# What Does SsrA-Binding Protein Ask of a Minibinder?

The target is SsrA-binding protein from an unclassified Elusimicrobiota: MSPSNKKENSIKTISRNRRVHLRFTILESLEAGIVLHGYEVKSLREGKAQIEDGLVRIQNGEIFLMNAHIAPYAHLAHADYNPTRTRKLLLHKTEINRLFNKVQLKELTLVPLEVYFKNGKVKLSIGLAQGKKREDRREEIKKREVEREIRRKYKA

The starting design, a 74-residue minibinder and the first current lead: QRELEEEYEARAEEVYEHYRRVNDFFDKLIQATEDPEEKRAIEKQWDESRDEIYDQFNAAEDLFDEQLEALAAQ

Predicted complex (target, then binder):
């Protein structure tokens, strides 16, 4: 029997941005904390988050998660809860300043990659992202032109 | 239940303001420090403070959950 190598981290994924790689190349990622309402933590324990439309912004030396959807918790839902409300993130100021400079200078954006529990705390993985070039669009257009020519040549 | 949520939100805002002040303090301290060994010691203190701040958020969440469970059991 092989010797056991144990590295025990209590990590549980809540939601991943599964489509980010269609639009972006991810240059680096960082882990941040997130300030939540109590109801939102309960919804996250049920896996009820969608982050694909989310965006991360830096304003006045603070960092925020915008437009991420956390569903209202069924027993505590109120009519005025906004599931896509802006949420404050926790990150060392040196990292905030470094990201701000990269975003300003290089046409980069910050996107949410994954939200998860780590050791009982909700964490967000943030990606420094570069938009993909038009090369994939040209290949798609070429494919459609070939398909039209085939369709014309061979009548149904 | 609104009163419990309002108490939680107030506590979370207090912890967030503490986080901001700690973040600003250590950022200024790092910028004023040239010795690499001193910088490493400061970064360790900063990480420990961040861990304590996370624990304060977690404690507020736990208290809120306990209070909601107590109301539901009435």
């Amino acid at each position: 029997m092989s010797p056991s190598n144990k590295k025990e981290n209590s990590i549980k994924t809540i939601s991943r941005n599964r489509r980010v790689h269609l639009r972006f190349t991810i240059l680096e990622s960082l882990e941040a904390g997130i300030v939540l309402h109590g109801y939102e933590v309960k919804s996250l324990r049920e896996g009820k988050a969608q982050i694909e439309d989310g965006l991360v912004r830096i304003q006045n030396g603070e960092i925020f998660l915008m437009n991420a959807h956390i569903a209202p918790y069924a027993h505590l839902a109120h009519a005025d809860y906004n599931p896509t409300r802006t949420r404050k993130l926790l990150l060392h100021k040196t990292e905030i300043n470094r990201l701000f400079n990269k975003v300003q200078l290089k046409e980069l954006t910050l996107v949410p990659l994954e939200v998860y529990f780590k050791n009982g705390k909700v964490k967000l993985s943030i990606g420094l992202a570069q938009g993909k070039k038009r090369e994939d669009r040209r290949e798609e257009i070429k494919k459609r032109e070939v398909e039209r020519e085939i369709r014309r040549k061979y009548k149904a | 239940q609104r009163e419990l949520e309002e108490e939680y939100e107030a506590r979370a805002e207090e912890v967030y303001e503490h986080y901001r002040r700690v973040n600003d303090f250590f950022d200024k301290l790092i910028q004023a420090t040239e010795d690499p060994e001193e910088k490493r010691a400061i970064e360790k203190q900063w990480d420990e403070s961040r861990d304590e701040i996370y624990d304060q958020f977690n404690a507020a969440e736990d208290l809120f959950d306990e209070q909601l469970e107590a109301l539901a059991a009435q």

All structures and binding outcomes here are computed from models of the target and binder together; none is measured.

## N23G/F57Q

Problem: N23 sits midway along the binder's helix 1, and F57 on helix 2. What happens if they become glycine and glutamine?

Solution: The mutant is predicted to impair binding severely, and the lead stays. N23 hydrogen-bonds to the backbone of the target's L91 and K93, while F57 packs on V35 and L90. The mutant has no reliable modelled placement. Probably glycine, lacking a side chain, cannot replace those bonds, and polar glutamine suits the greasy pocket poorly. The two effects aren't separated.

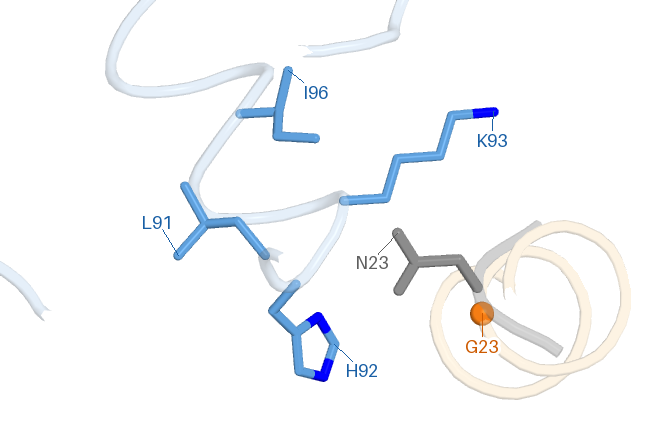
N23G up close, with the old side chain gray, the new one orange and the target's L91, H92, K93 and I96 blue. The close-ups each come from a single predicted structure, whose polar contacts are dashed; the text goes by what most predictions agree on, which may be fewer bonds.

## E5S/Y16W

Problem: Both edits fall on helix 1, trading an acid for a small alcohol and one aromatic for a larger one. Does the interface accept them?

Solution: Predicted binding is greatly reduced, so neither edit is kept. In the lead, E5 hydrogen-bonds to the target's Y39, and Y16 packs on V35, K88 and L90 while hydrogen-bonding to E62. The model cannot settle on a pose for the mutant. One likely factor is that tryptophan lacks tyrosine's hydroxyl, but E5S may contribute.

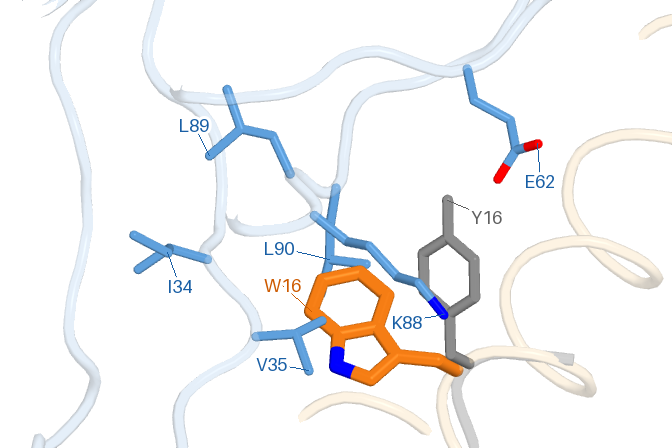
Y16W laid onto the earlier design's pose, beside the target's I34, V35, E62, K88, L89 and L90.

## D24Q

Problem: On helix 1, D24 becomes glutamine, which is polar but uncharged. Is polarity enough?

Solution: The predicted effect is strongly negative, and D24 stays. It forms a salt bridge with the target's K93; Q24 makes no lasting contact with the target. Elsewhere, the binder's Y8 stops packing on L36. As this is a single edit, the drop belongs to it, and the missing negative charge is the likely reason.

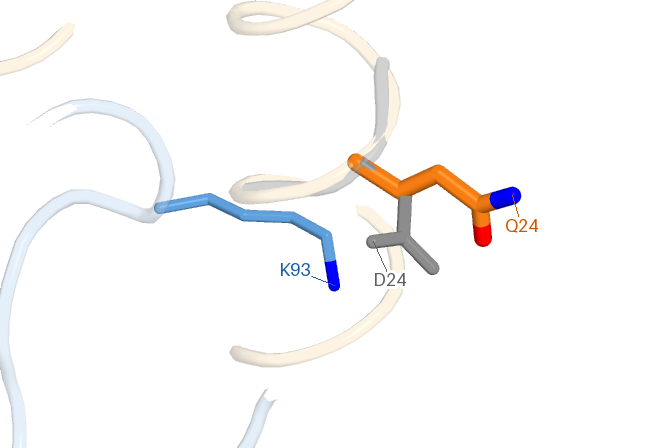
D24Q up close, with the target's K93.

## E9F/L68V

Problem: E9, on helix 1, becomes a large aromatic, while L68, near the end of helix 2, is trimmed to valine. Is the exchange worthwhile?

Solution: This mutant is expected to be a much weaker binder, and the lead is unchanged. E9 packs on the target's H37 and L68 on L76, but the mutant's own contacts can't be read with any confidence. The contacts at stake look modest for so large a loss, and they don't explain it.

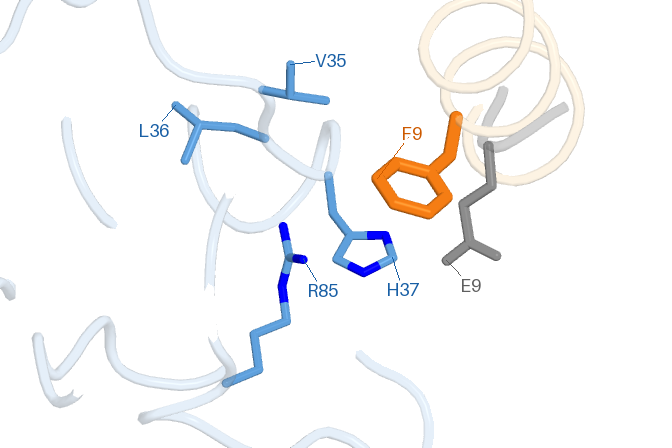
E9F up close, with the target's V35, L36, H37 and R85.

## D27L/D65T

Problem: Two acids go, D27 near the end of helix 1 and D65 on helix 2. Can a greasy and a small polar residue stand in?

Solution: Predicted binding is reduced, though less drastically than in the mutants above, and the lead stands. L27 still packs on the target's K93 and adds T94. T65 touches K42 but loses D65's salt bridge, which the binder's E69 picks up instead. Y54 also loses its hydrogen bond to K123. Lost charge at 65 may matter, but the pair doesn't isolate it.

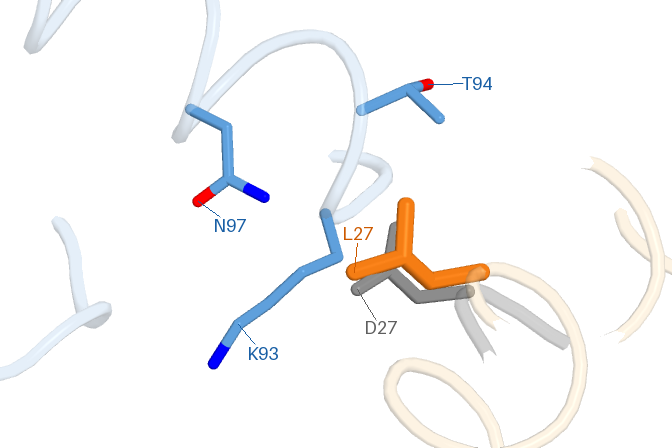
D27L up close, with the target's K93, T94 and N97.

## Y19F/F57M

Problem: Y19 on helix 1 loses only its hydroxyl, and F57 on helix 2 becomes a flexible, still greasy methionine. Are such conservative edits safe?

Solution: No: the mutant is predicted to impair binding badly, and both edits are dropped. Y19 packs on the target's L90 and hydrogen-bonds to the backbone of L91; F57 packs on V35 and L90. The new pose is too uncertain to interpret. Phenylalanine cannot make Y19's hydrogen bond, a plausible cause, though F57M could share the blame.

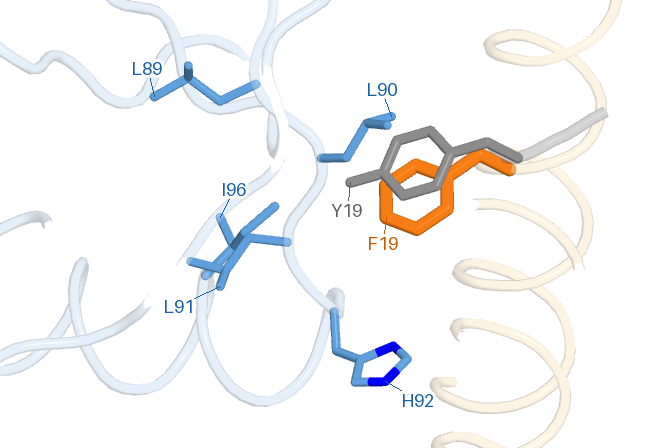
Y19F up close, with the target's L89, L90, L91, H92 and I96.

## R20Y/D24G

Problem: Two charged residues of helix 1, one basic and one acidic, become tyrosine and glycine. Does the interface need those charges?

Solution: Predicted binding falls sharply, and the lead keeps both residues. R20 pairs with the target's E62, and D24 with K93. Neither replacement carries a charge, which probably costs both salt bridges, but the mutant yields no dependable pose to confirm it.

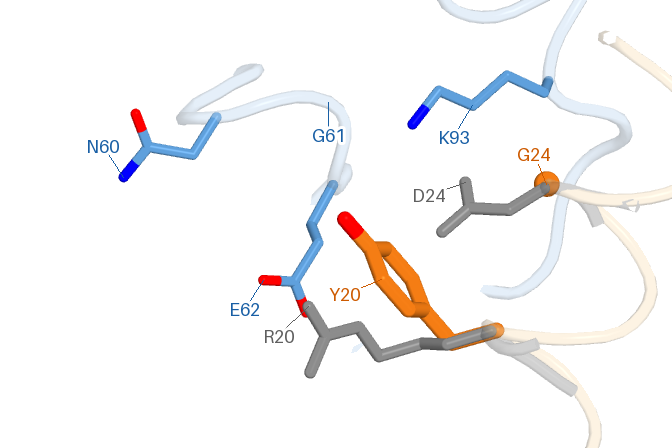
R20Y and D24G laid onto the earlier design's pose, with the target's N60, G61, E62 and K93.

## R50Y

Problem: R50, on helix 2, becomes tyrosine, trading a positive charge for an aromatic ring with a hydroxyl. Better or worse?

Solution: The mutant is predicted to improve binding, so R50Y is carried forward. R50 packs only on the target's H92. Y50 packs on L90, L91 and H92 and hydrogen-bonds to the backbone of L91. Two contacts disappear elsewhere, Y8 with L36 and W46's hydrogen bond to H92. The likely gain is a ring that suits this greasy, aromatic patch.

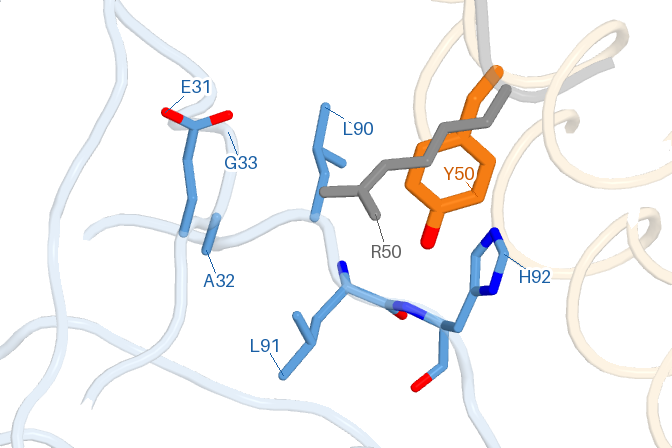
R50Y up close, with the target's E31, A32, G33, L90, L91 and H92.

## N23T/Y50F

Problem: N23 on helix 1 becomes the shorter threonine, and the new Y50 on helix 2 loses its hydroxyl. Does the ring alone suffice at 50?

Solution: The predicted effect is strongly negative, and the current lead keeps N23 and Y50. Both side chains hydrogen-bond to the target's backbone around L91, N23 reaching K93 as well. No trustworthy pose emerges for the mutant. F50 cannot make Y50's hydrogen bond, which may explain part of the loss; N23T's share is unknown.

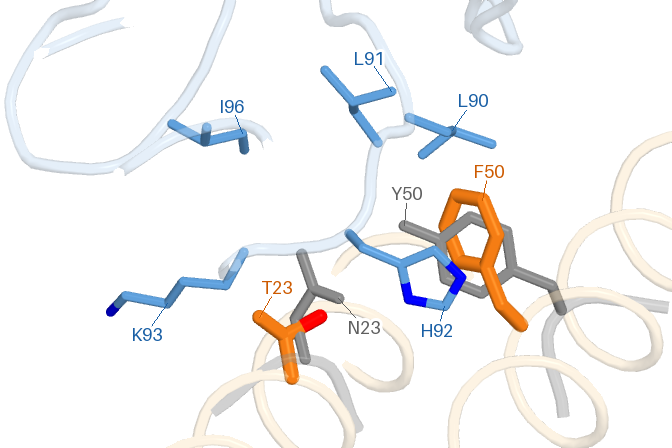
Y50F and N23T up close, with the target's L90, L91, H92, K93 and I96.

## Q1S/D27Y

Problem: Q1 lies in the loop at the binder's start, and D27 near the end of helix 1. What do serine and tyrosine bring?

Solution: This is expected to be a stronger binder, and both edits join the lead. Y27 packs on the target's K93 and T94 and hydrogen-bonds to N97, where D27 only packed on K93. Position 1 makes slight contact either way, moving from H75 and L76 to Y39. The binder's D55 loses its salt bridge with K121. Y27's larger, still polar surface is the likelier source of the gain, though the edits aren't tested apart.

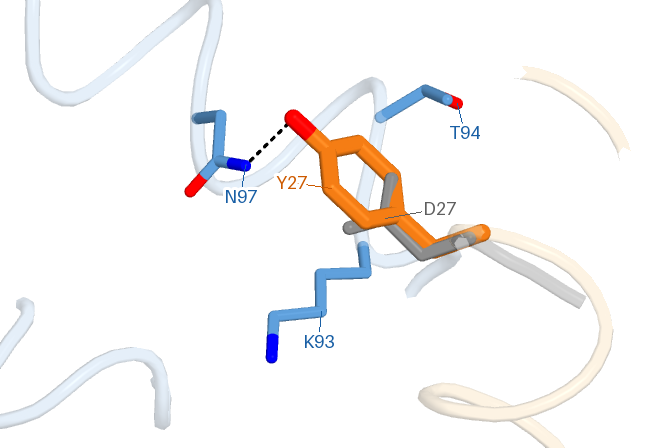
D27Y up close, with the target's K93, T94 and N97.

## E5R/E9A

Problem: Two acids on one face of helix 1 are replaced, E5 by a base and E9 by a tiny, nonpolar residue. Will the target tolerate this?

Solution: The mutant is predicted to impair binding, and the lead holds. R5 still packs on the target's Y39 and now on H78, but E5's hydrogen bond to H78 is gone. A9 loses E9's contacts with H37. Nearby, the binder's R2 lets go of H78 and D80. Alanine is probably too small to cover H37, though E5R may also cost something.

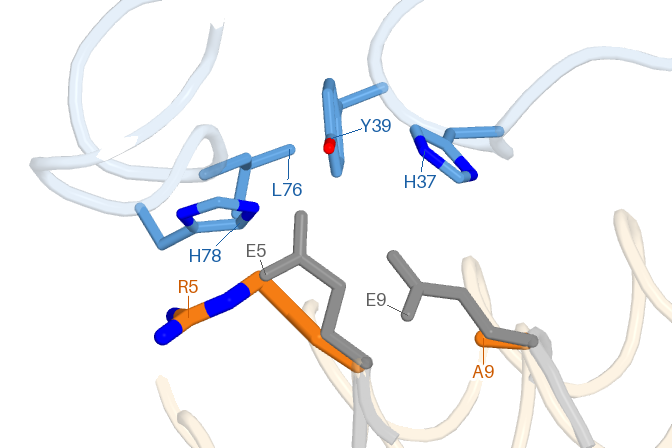
E5R and E9A up close, with the target's H37, Y39, L76 and H78.

## Y8L/D65K

Problem: Y8 on helix 1 becomes leucine, and D65 on helix 2 has its charge reversed. Which features matter here?

Solution: Predicted binding is greatly reduced, and neither edit survives. Y8 hydrogen-bonds to the backbone of the target's L36 and packs on H37 and G38; D65 forms a salt bridge with K42. The mutant's pose is left unresolved. Leucine cannot form that hydrogen bond, and K65 would likely repel K42, but their shares can't be divided.

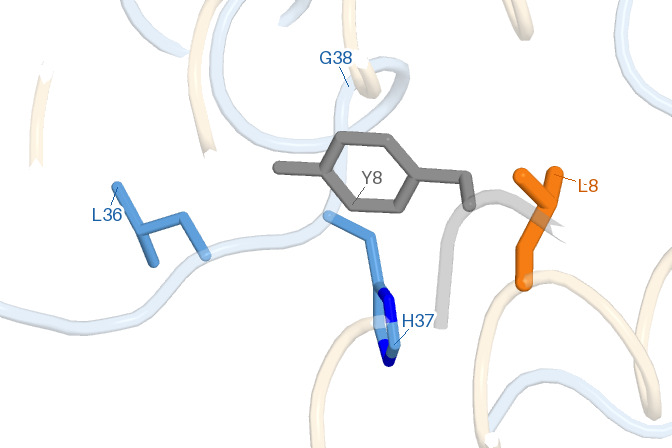
Y8L up close, with the target's L36, H37 and G38.

## R20K/W46D

Problem: On helix 1, R20 swaps one base for another; on helix 2, W46 gives up a large ring for a small acid. What is the balance?

Solution: Predicted binding is improved, and both edits are carried forward. K20 keeps the packing and salt bridge with the target's E62. D46 drops W46's packing on K93 and T94, but hydrogen-bonds to H92 and still packs there. An acid may simply suit this lysine- and histidine-bearing patch, although the contacts don't settle where the gain arises.

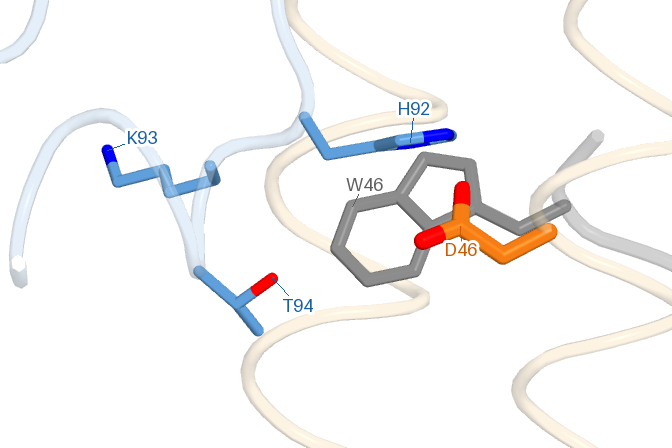
W46D up close, with the target's H92, K93 and T94.

## Y16F/N23I

Problem: Two polar groups leave helix 1: Y16 loses its hydroxyl, and N23 becomes greasy isoleucine. Can the binder hold its place?

Solution: It is expected to be a far weaker binder, and the lead remains. The modelled binder moves: F16 now packs on the target's R144, E145 and R148, and I23 on R138. Y16's hydrogen bond to E62 and N23's bonds to the backbone of L91 and K93 vanish, as do contacts from E5, D46 and Y50. Losing those polar anchors probably frees the binder to shift.

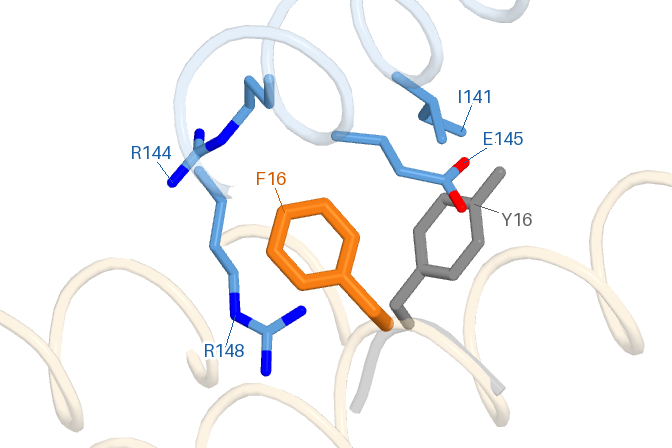
Y16F in the new pose, with the old binder laid onto it and the target's I141, R144, E145 and R148 shown.

## E9L/D24E

Problem: On helix 1, E9 becomes greasy leucine, while D24 keeps its charge on a longer side chain. Do these edits matter?

Solution: Predicted binding is essentially unchanged, so the lead stays as it is. L9 loses E9's hydrogen bond to the target's H37 but still packs on it, and E24 keeps the salt bridge with K93. Preserved packing and charge probably account for the tie, though opposing effects could also cancel.

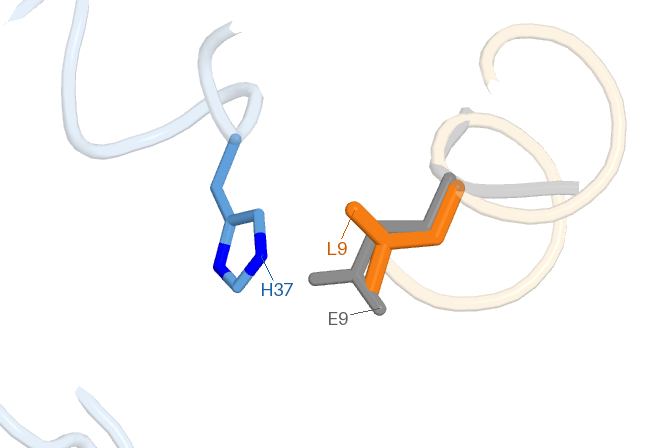
E9L up close, with the target's H37.

## Y19R/Y50G

Problem: One tyrosine on each helix is replaced, Y19 by a charged arginine and Y50 by bare glycine. Can the rest compensate?

Solution: The mutant is predicted to impair binding drastically, and both tyrosines stay. Each packs on the target's L90 and hydrogen-bonds to the backbone of L91. The mutant's contacts cannot be assigned reliably. Glycine offers no side chain to replace Y50, and a charge fits poorly against leucine; either could drive the loss.

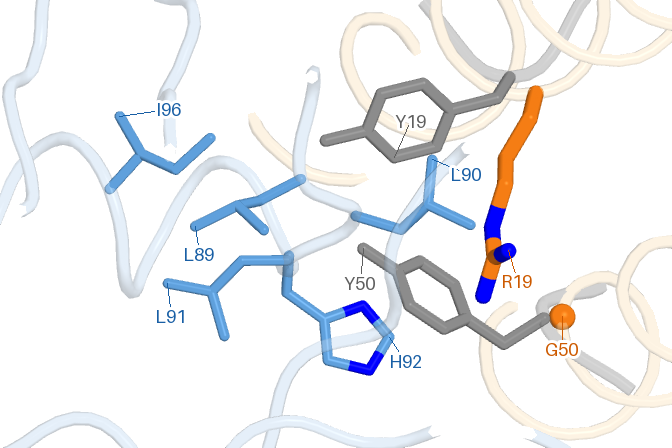
Y19R and Y50G laid onto the earlier design's pose, with the target's L89, L90, L91, H92 and I96.

## Y54E/E61F

Problem: On helix 2, an aromatic becomes an acid at 54 and an acid becomes an aromatic at 61. Does the trade help?

Solution: The predicted effect is positive, and both edits enter the lead. E54 gives up contacts with the target's G33 and L90 but gains a salt bridge with K123 and keeps packing on K121. F61 loses E61's salt bridge with R45, yet packs on G38, V41, K42 and R45, while the binder's D65 now pairs with R45. An acid facing lysines is a plausible benefit, but the two edits' shares are unknown.

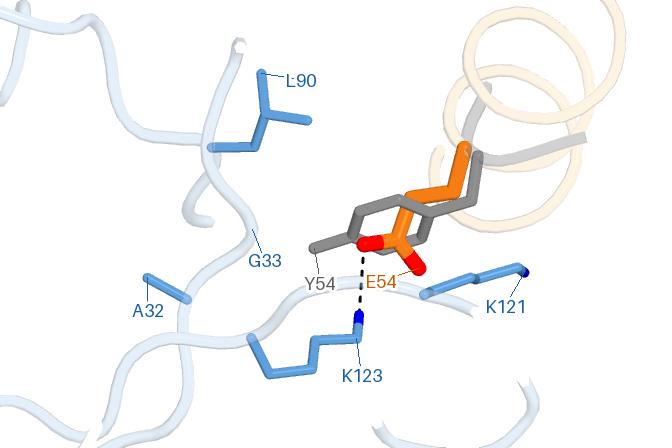
Y54E up close, with the target's A32, G33, L90, K121 and K123.

## The final design

The last lead is the overall best, and is predicted to bind far better than the start. It carries Q1S, R20K, D27Y, W46D, R50Y, Y54E and E61F: SRELEEEYEARAEEVYEHYKRVNDFFYKLIQATEDPEEKRAIEKQDDESYDEIEDQFNAAFDLFDEQLEALAAQ

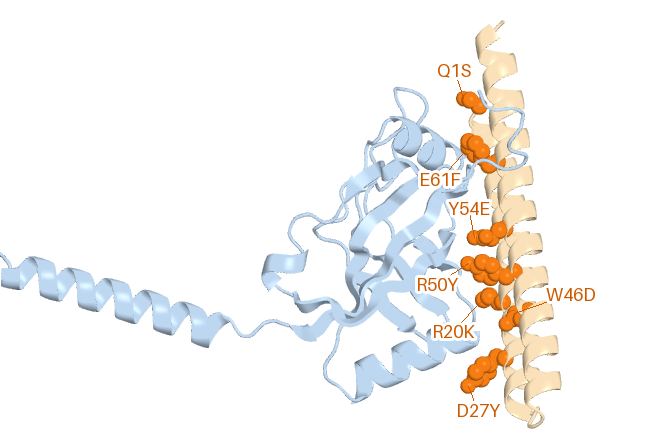
The whole final complex, with the target pale blue, the binder pale orange and the side chains that differ from the start as orange spheres.

## What this target wants from a binder

The predictions favor polar aromatics along the target's L90 to H92 strand and its flanks. Keep tyrosine at 8, 16, 19 and 50: every replacement tried there comes with a large predicted loss, though always alongside another edit. Y27 appears in an improved pair. Keep N23 for its backbone hydrogen bonds; glycine, threonine and isoleucine all sit in much weaker mutants.

Charge should oppose charge. Position 24 needs an acid facing K93: glutamine alone fails badly in the models, while glutamate appears in a neutral pair. Position 20 suits a base facing E62, and acids at 54 and 65 suit the target's lysines, with D65 also reaching R45. An acid at 46 is compatible with H92.

Greasy contact belongs at 57, against V35 and L90, where phenylalanine is the safest choice, and at 61, where phenylalanine covers V41 and its neighbors. Position 9 seems more forgiving: leucine is tolerated in a pair, but alanine and phenylalanine appear in weaker ones.

Avoid stripping hydroxyls from the tyrosines, placing glycine at contact positions, or removing the charges at 20 and 24. Where edits were paired, treat these lessons as likely rather than isolated.